A minibinder against serine acetyltransferase

The target was serine acetyltransferase from Actinomycetota, possibly a single domain of it: MPTDRSDLKSLLAADRAANRDSGKGRLVTAAFRLTAAARDRGDGGSLGRVATLVYRLGIDWVLGIDLPPETRVGPGLAIFHGTGLVVHPTTVIGSDVMLRHGITLGAAGDGRTGDEGTGPRIGDRVTIGAGAIVLGPITVGDDAVIGAGAVVVDDVPDGAVVVGNPARVVRIRERLR

The starting design was a 72-residue helical minibinder: SSERRKIFRKYIKIAREAHKKKDKEAFKAALRVLAQKFFGVDEEFFEESYNEINFNNKEDVEILLALIELFA

Folding the sequences together gives this model.
């Protein structure tokens, strides 16, 4: 996770470019990166607590977007609309991922036995449609497309387009190197 | 509203300039207005939160102000 000024500047630039057509996306991703950087300062977390409070008030409370600042997220995160996005903090999101509104990236554990579960690993250049639910310690391969409203509970191959509940592969896109 | 956003940005600028001038009193006063008027934070909570800020750490202050400014 990048925490120095040059890495932060690079992340901010990549996210801003990815959200060129989404004002809300630019706001959310910038706030996310600044809050994550504040939490990573290593000075006992004082700045991190204040930044997290500002982030929660502005993003979580007002916009209805639950993207925990400790989530591992690669550069170029694009968010369109975003409202109703809920991400489990153990989720790993690759580079250049596009998220719409109403998406759940969640753990499959029930929590009652102390098992918090682990969120999914989302590869690079994945597109996740509005209202999709991706649950459990699964991997969504690079270049996959998760259809709107899909309920994904099994691994998704690289380049796969999945739809439905439960989600099923309807196409594999040819991947270019 | 447009006027509310103008006032918000004004206090961000005041805080940033006060920090450049190493004016702790003006810096804290500007942050107090931002916290209380725009984020609804009471005086006791503001004082506790402000004590977490290292005024002498230029990078920390820049990160915090950049974050706050996003909500203008």
């Amino acid at each position: 996770m990048p925490t120095d000024r040059s890495d932060l500047k690079s992340l901010l630039a990549a996210d801003r470019a990815a959200n060129r057509d989404s004002g809300k996306g630019r706001l959310v991703t910038a706030a996310f990166r600044l809050t994550a950087a504040a939490r990573d300062r290593g000075d006992g977390g004082s700045l991190g607590r204040v930044a997290t409070l500002v982030y929660r008030l502005g993003i979580d409370w007002v916009l209805g977007i639950d993207l925990p600042p400790e989530t591992r997220v690669g550069p170029g995160l694009a968010i369109f609309h975003g409202t109703g996005l809920v991400v489990h903090p153990t989720t790993v999101i690759g580079s250049d991922v596009m998220l719409r509104h109403g998406i759940t990236l969640g753990a499959a554990g029930d929590g009652r036995t102390g098992d918090e579960g682990t969120g999914p690993r989302i590869g690079d250049r994945v597109t996740i449609g509005a209202g999709a639910i991706v649950l459990g310690p699964i991997t969504v391969g690079d270049d996959a497309v998760i259809g709107a409203g899909a309920v994904v509970v099994d691994d998704v191959p690289d380049g796969a387009v999945v739809v439905g509940n439960p989600a099923r592969v309807v196409r594999i896109r040819e991947r270019l190197r | 509203s447009s006027e509310r956003r103008k006032i918000f940005r004004k206090y961000i600028k005041i805080a940033r300039e006060a920090h450049k001038k190493k004016d702790k009193e003006a810096f804290k006063a500007a942050l107090r207005v931002l916290a209380q008027k725009f984020f609804g934070v009471d005086e006791e909570f503001f004082e506790e939160s402000y004590n977490e800020i290292n005024f002498n750490n230029k990078e920390d202050v820049e990160i915090l102000l950049a974050l706050i400014e996003l909500f203008a």

The site was a largely hydrophobic, helical surface of the target, running from Leu27 to Ile59 and bordered by Arg41, Asp43 and Arg49. The binder laid its fourth helix along it through Ile63, Ala66, Leu67, Leu70 and Phe71, while its Glu59 and Asp60 paired with target Arg41. Binder Phe39, Phe45 and Glu52 reached in from the second and third helices.

All structures and outcomes here were computed, not measured. Each design was compared with the best one so far, which I call the reference.

Glu52Gln left the binder about equally good in predicted binding. The glutamate had rested against target Ser46 and formed a salt bridge with Arg49. Glutamine touched both and hydrogen-bonded to the arginine, so a neutral polar contact could apparently stand in for the charged one. The starting design remained the reference.

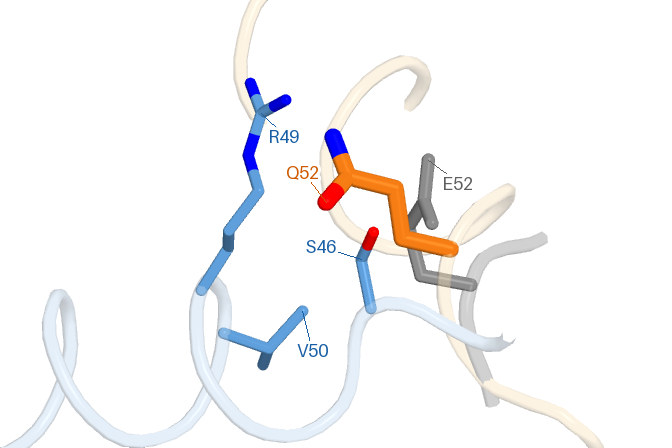
Glu52Gln with target Ser46, Arg49 and Val50; the old side chain is gray, the new one orange and the target's residues blue. These views use one predicted model apiece and draw its polar contacts as dashes; the text follows the consensus of the predictions, so the two can differ.

For Glu62Arg, the predicted outcome was essentially no change in affinity. This fourth-helix mutation turned a salt bridge with target Arg5 into a meeting of like charges, and binder Glu59 lost its bridge to target Arg41. Neither ion pair seemed to count for much, and the mutation was not kept.

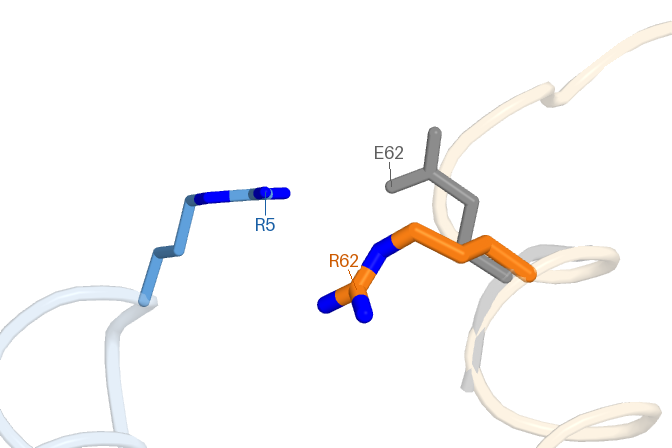
Glu62Arg with target Arg5.

Introduced into the reference, Leu67Ala was a setback for modelled binding. The leucine had sat among target Ala31, Leu34, Ala51 and Val54, and without it the binder could not be placed reliably. A methyl group was presumably too small to fill that hydrophobic hollow.

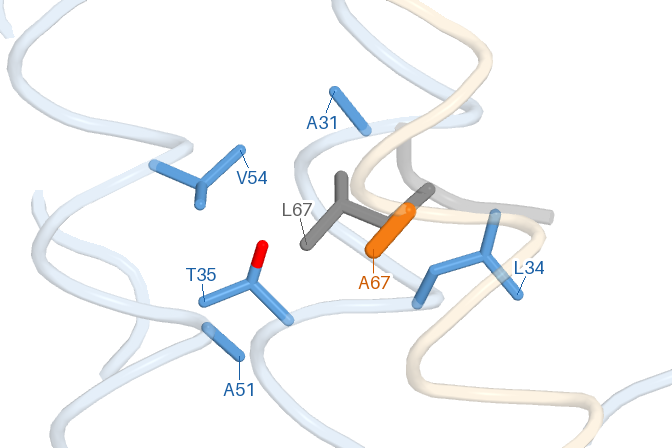
Leu67Ala with target Ala31, Leu34, Thr35, Ala51 and Val54.

Phe71Leu yielded what was predicted to be a looser binder. The ring, near the end of the fourth helix, had covered target Val54, Gly58 and Ile59. The variant had no dependable binding mode, but I suspect that leucine could not match a broad ring over the flat patch that a glycine leaves.

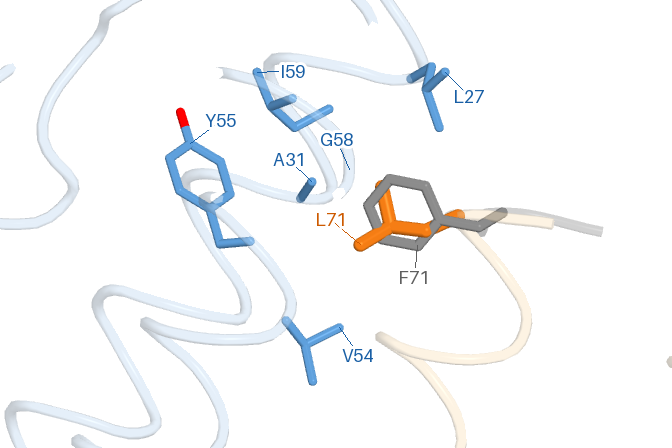
Phe71Leu with target Leu27, Ala31, Val54, Tyr55, Gly58 and Ile59.

The computed effect of Leu70Phe on binding was detrimental. The leucine had fitted against target Leu27, Ala30, Ala31 and Leu34, whereas phenylalanine left the docking uncertain. Alanines let helices approach closely, perhaps too closely for a rigid ring.

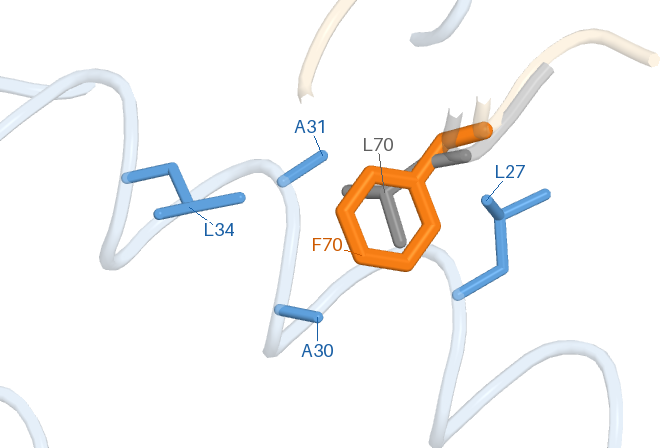
Leu70Phe with target Leu27, Ala30, Ala31 and Leu34.

Lys21Ala made for a stronger predicted binder, which became the reference. Neither side chain at this first-helix position kept any contact with the target. Elsewhere, binder Ile53 settled against target Ser46, Leu47 and Val50, and binder Glu52 came off Ser46. The contacts do not explain how so remote a mutation helped.

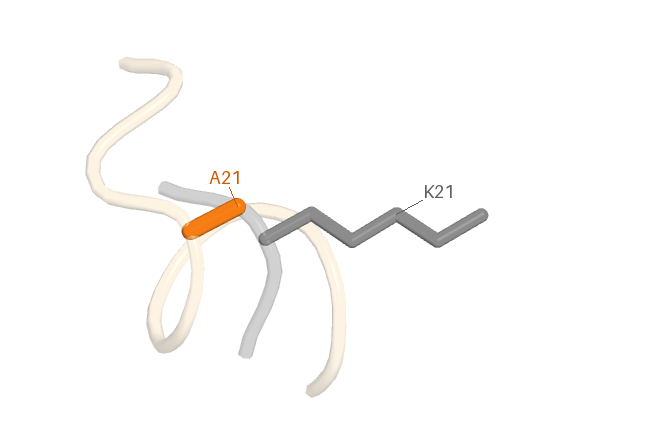
Lys21Ala, with no target residue near enough to draw.

For Phe45Met + Asp60Glu + Leu67Tyr, the prediction was a large loss of affinity. In the reference, Phe45 lay on target Leu53, Asp60 engaged target Arg41 and Leu47, and Leu67 filled its hollow. No trustworthy complex emerged for the variant. A bulky, hydroxyl-bearing tyrosine in that hollow is a plausible cause, although the mutations were not separated.

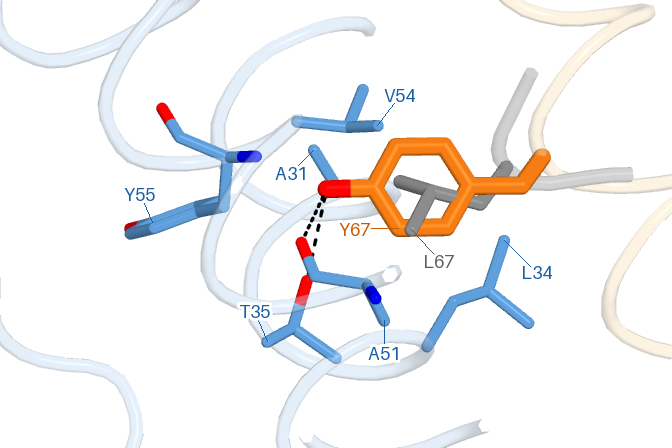
Leu67Tyr with target Ala31, Leu34, Thr35, Ala51, Val54 and Tyr55.

Introduced together, Phe45Glu + Ser49Asn + Ala66Met improved modelled binding, and all were carried forward. On the binder's third helix, Glu45 only grazed target Leu53, where the ring had packed. Asn49 brushed target Arg49, Val50 and Leu53, where serine had brushed Val50 alone. Met66 kept the alanine's contact with target Leu34 and may have covered it better. Binder Glu52 regained target Ser46 and binder Leu64 met Val50, while binder Ile53 left Ser46 and Leu47, and binder Ile63 left Leu34. No single mutation can take the credit.

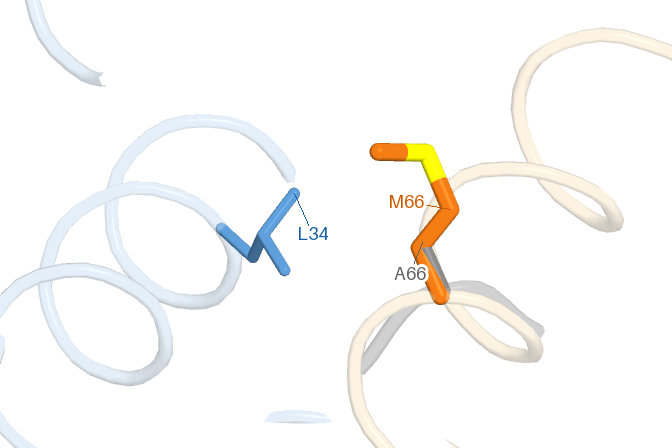
Ala66Met with target Leu34.

Ile63Val, applied to this new reference, gave a far looser binder in the model. Isoleucine had reached target Ala38, and valine lay against Leu34 instead. That the loss of one carbon cost so much suggests that reach toward Ala38 mattered.

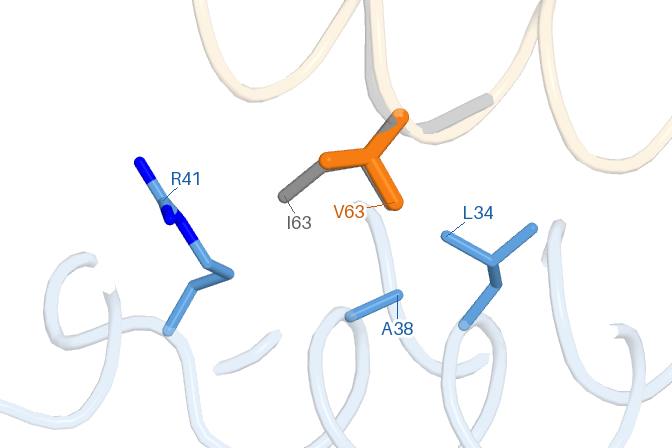
Ile63Val with target Leu34, Ala38 and Arg41.

The predicted effect of Asn57Leu + Leu70Ile + Phe71Tyr was severely detrimental. Asn57, in a binder loop, had only skimmed target Arg41, but Leu70 had packed against target Ala30, Ala31 and Leu34, and Phe71 against Val54, Gly58 and Ile59. The variant found no convincing position. Altered branching or an added hydroxyl could have spoiled the fit, though the blame cannot be apportioned.

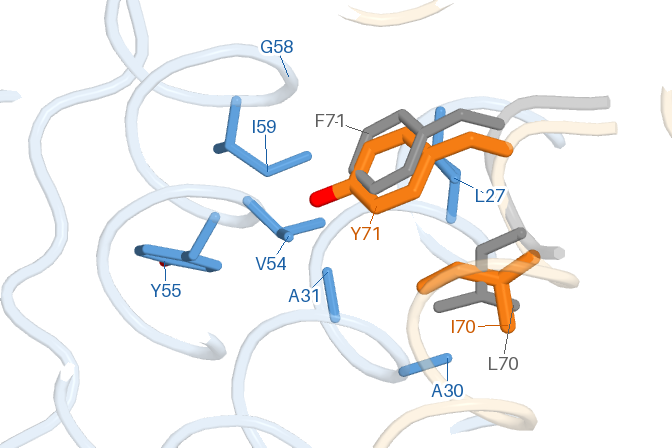
Phe71Tyr and Leu70Ile with target Leu27, Ala30, Ala31, Val54, Tyr55, Gly58 and Ile59.

Ile68Glu left the binder much weaker by prediction. Both side chains reached from the fourth helix to target Val54, so the likely cost was stripping water from a carboxylate against a nonpolar surface. Binder Val41 and Tyr50 picked up target Leu53 and Val50, respectively, while binder Glu52 and Asp60 lost their packing on Ser46 and Arg41.

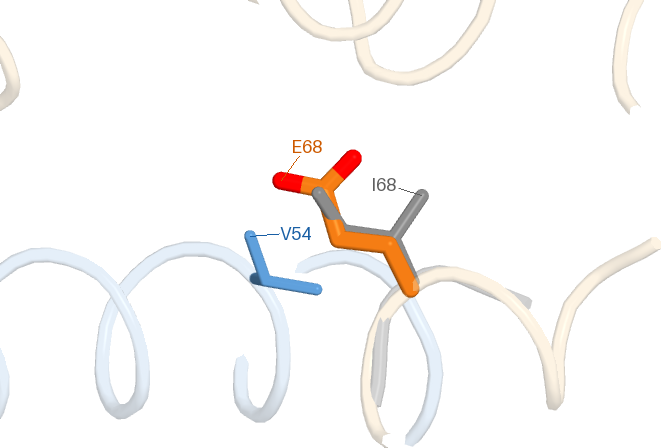
Ile68Glu with target Val54.

With Glu52Thr, the expected outcome was a loss of affinity. Threonine still touched target Ser46 but gave up the bridge to Arg49, and binder Ile63 regained target Leu34. Since glutamine had been tolerated earlier, the trouble was probably less the missing charge than a short side chain offering nothing in exchange.

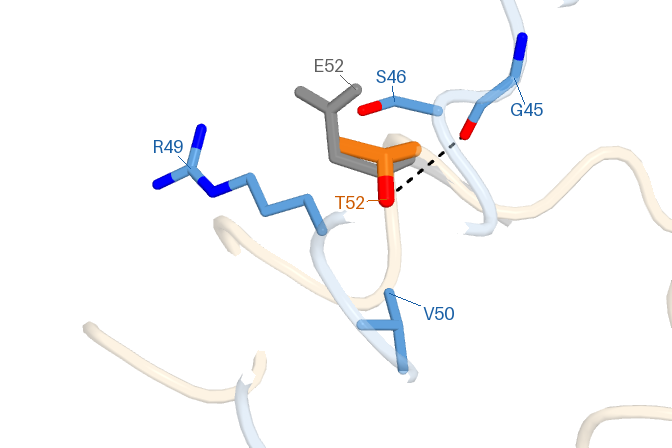
Glu52Thr with target Gly45, Ser46, Arg49 and Val50.

Placed in the fourth helix, Leu64Met was a major setback for computed binding. Methionine went to target Leu47 in place of Val50, and binder Ile68 lost target Val54, although binder Ile63 gained Leu34. The branched shape of leucine seemed to matter here beyond its hydrophobicity.

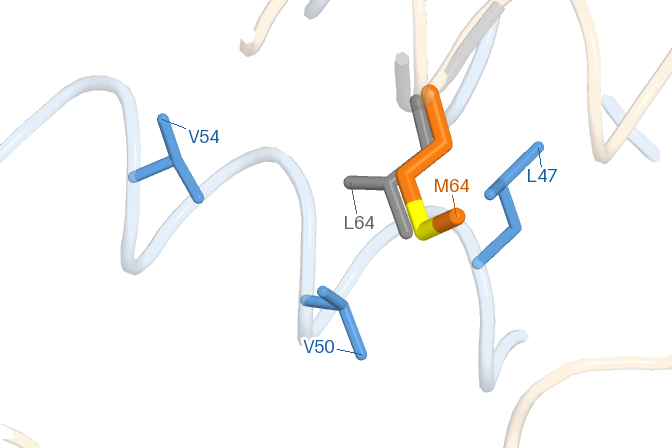
Leu64Met with target Leu47, Val50 and Val54.

Ile53Ser yielded a far looser predicted binder. From the loop after the third helix, the isoleucine had leaned on target Val50, and with serine the complex was no longer well defined. A small polar side chain probably could not sustain that hydrophobic packing.

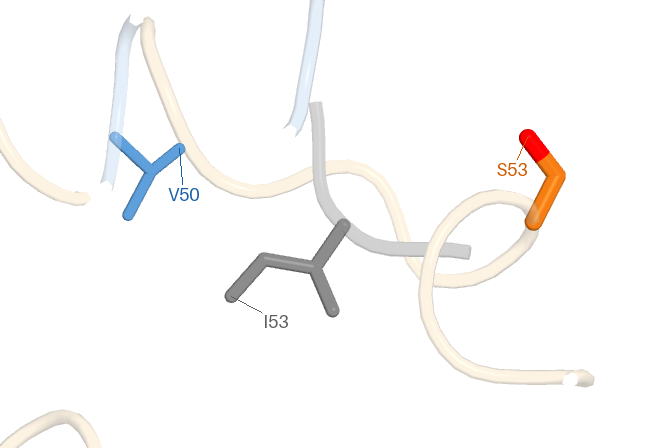
Ile53Ser, laid onto the earlier design's pose, with target Val50.

The effect of Glu52Leu on predicted binding was strongly favorable, and this design became the reference. Leucine gave up the salt bridge with target Arg49, kept Ser46 and added Val50, while binder Asp60 stopped packing against target Arg41. My reading is that glutamine had roughly replaced the bridge, threonine had simply lost it, and leucine more than repaid it by burying nonpolar surface.

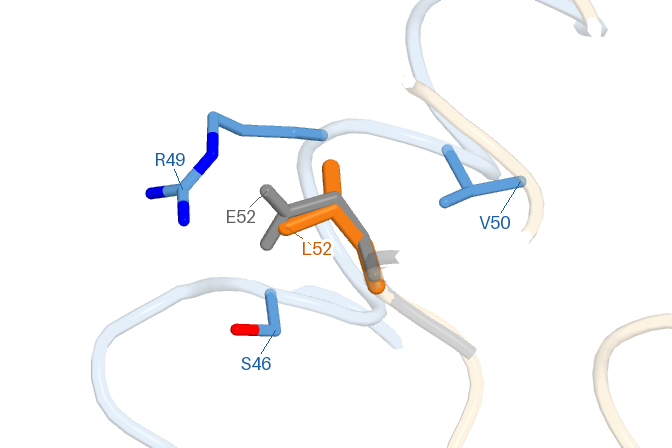
Glu52Leu with target Ser46, Arg49 and Val50.

Asp42Ser left modelled binding about as good as before and was not retained. Neither residue at this binder loop position made lasting contact with the target, which fits the indifference to charge.

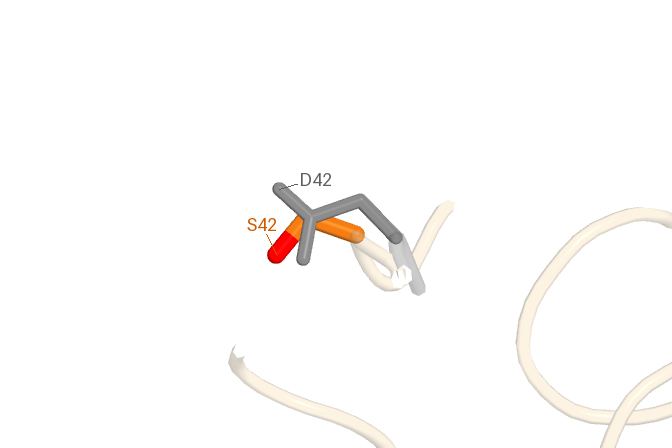
Asp42Ser, with no target residue near enough to draw.

For Arg9Lys + Lys28Arg + Val41Leu, the prediction was no appreciable change in affinity. The charge-preserving swaps in the first and second helices did not engage the target. Binder Val41, in a loop, had just reached target Leu57, whereas leucine packed against Leu53; meanwhile binder Ile53 lost target Val50. Gain and loss may have cancelled, and the reference stood.

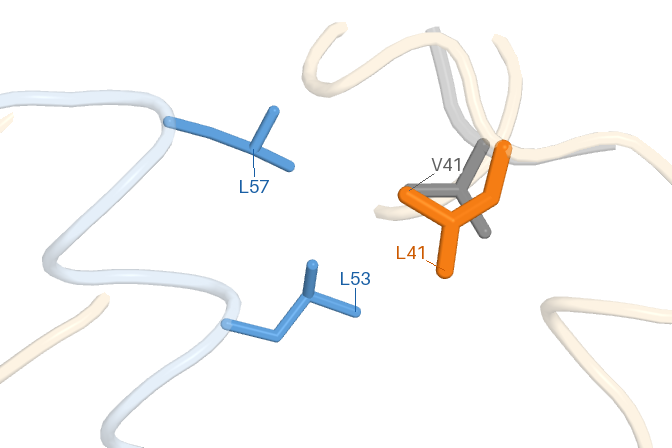
Val41Leu with target Leu53 and Leu57.

The best design carried Lys21Ala + Phe45Glu + Ser49Asn + Glu52Leu + Ala66Met, had a confidently modelled interface and was predicted to bind far better than the start: SSERRKIFRKYIKIAREAHKAKDKEAFKAALRVLAQKFFGVDEEEFEENYNLINFNNKEDVEILLMLIELFA

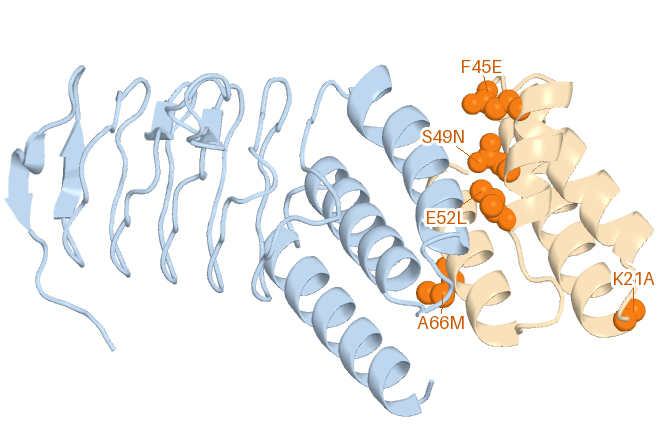
The final complex, with the target pale blue, the binder pale orange and the side chains that differ from the start as orange spheres.

Against this target, the predictions favored a closely fitted hydrophobic face on the binder's fourth helix: Ile63 reaching target Ala38, Leu64 on Val50, Leu67 among Ala31, Leu34, Ala51 and Val54, Ile68 on Val54, Leu70 against Ala30 and Ala31, and the Phe71 ring over Gly58 and Ile59. They also favored branched nonpolar residues at binder positions 52 and 53, gathered around target Val50. Binder Phe39 on target Leu57 and the acidic Glu59 and Asp60 beside target Arg41 rounded out the interface, though none was tested alone. Binder Glu45, Asn49 and Met66 were supported only as a set, and Ala21 helped for no evident reason.

The salt bridges to target Arg5 and Arg49 appeared dispensable or replaceable. What the predictions argued against was shrinking, enlarging or reshaping the leucines, isoleucines and phenylalanine of that helical face, even conservatively, putting a charge at binder position 68, or using a short polar side chain at 52 or 53.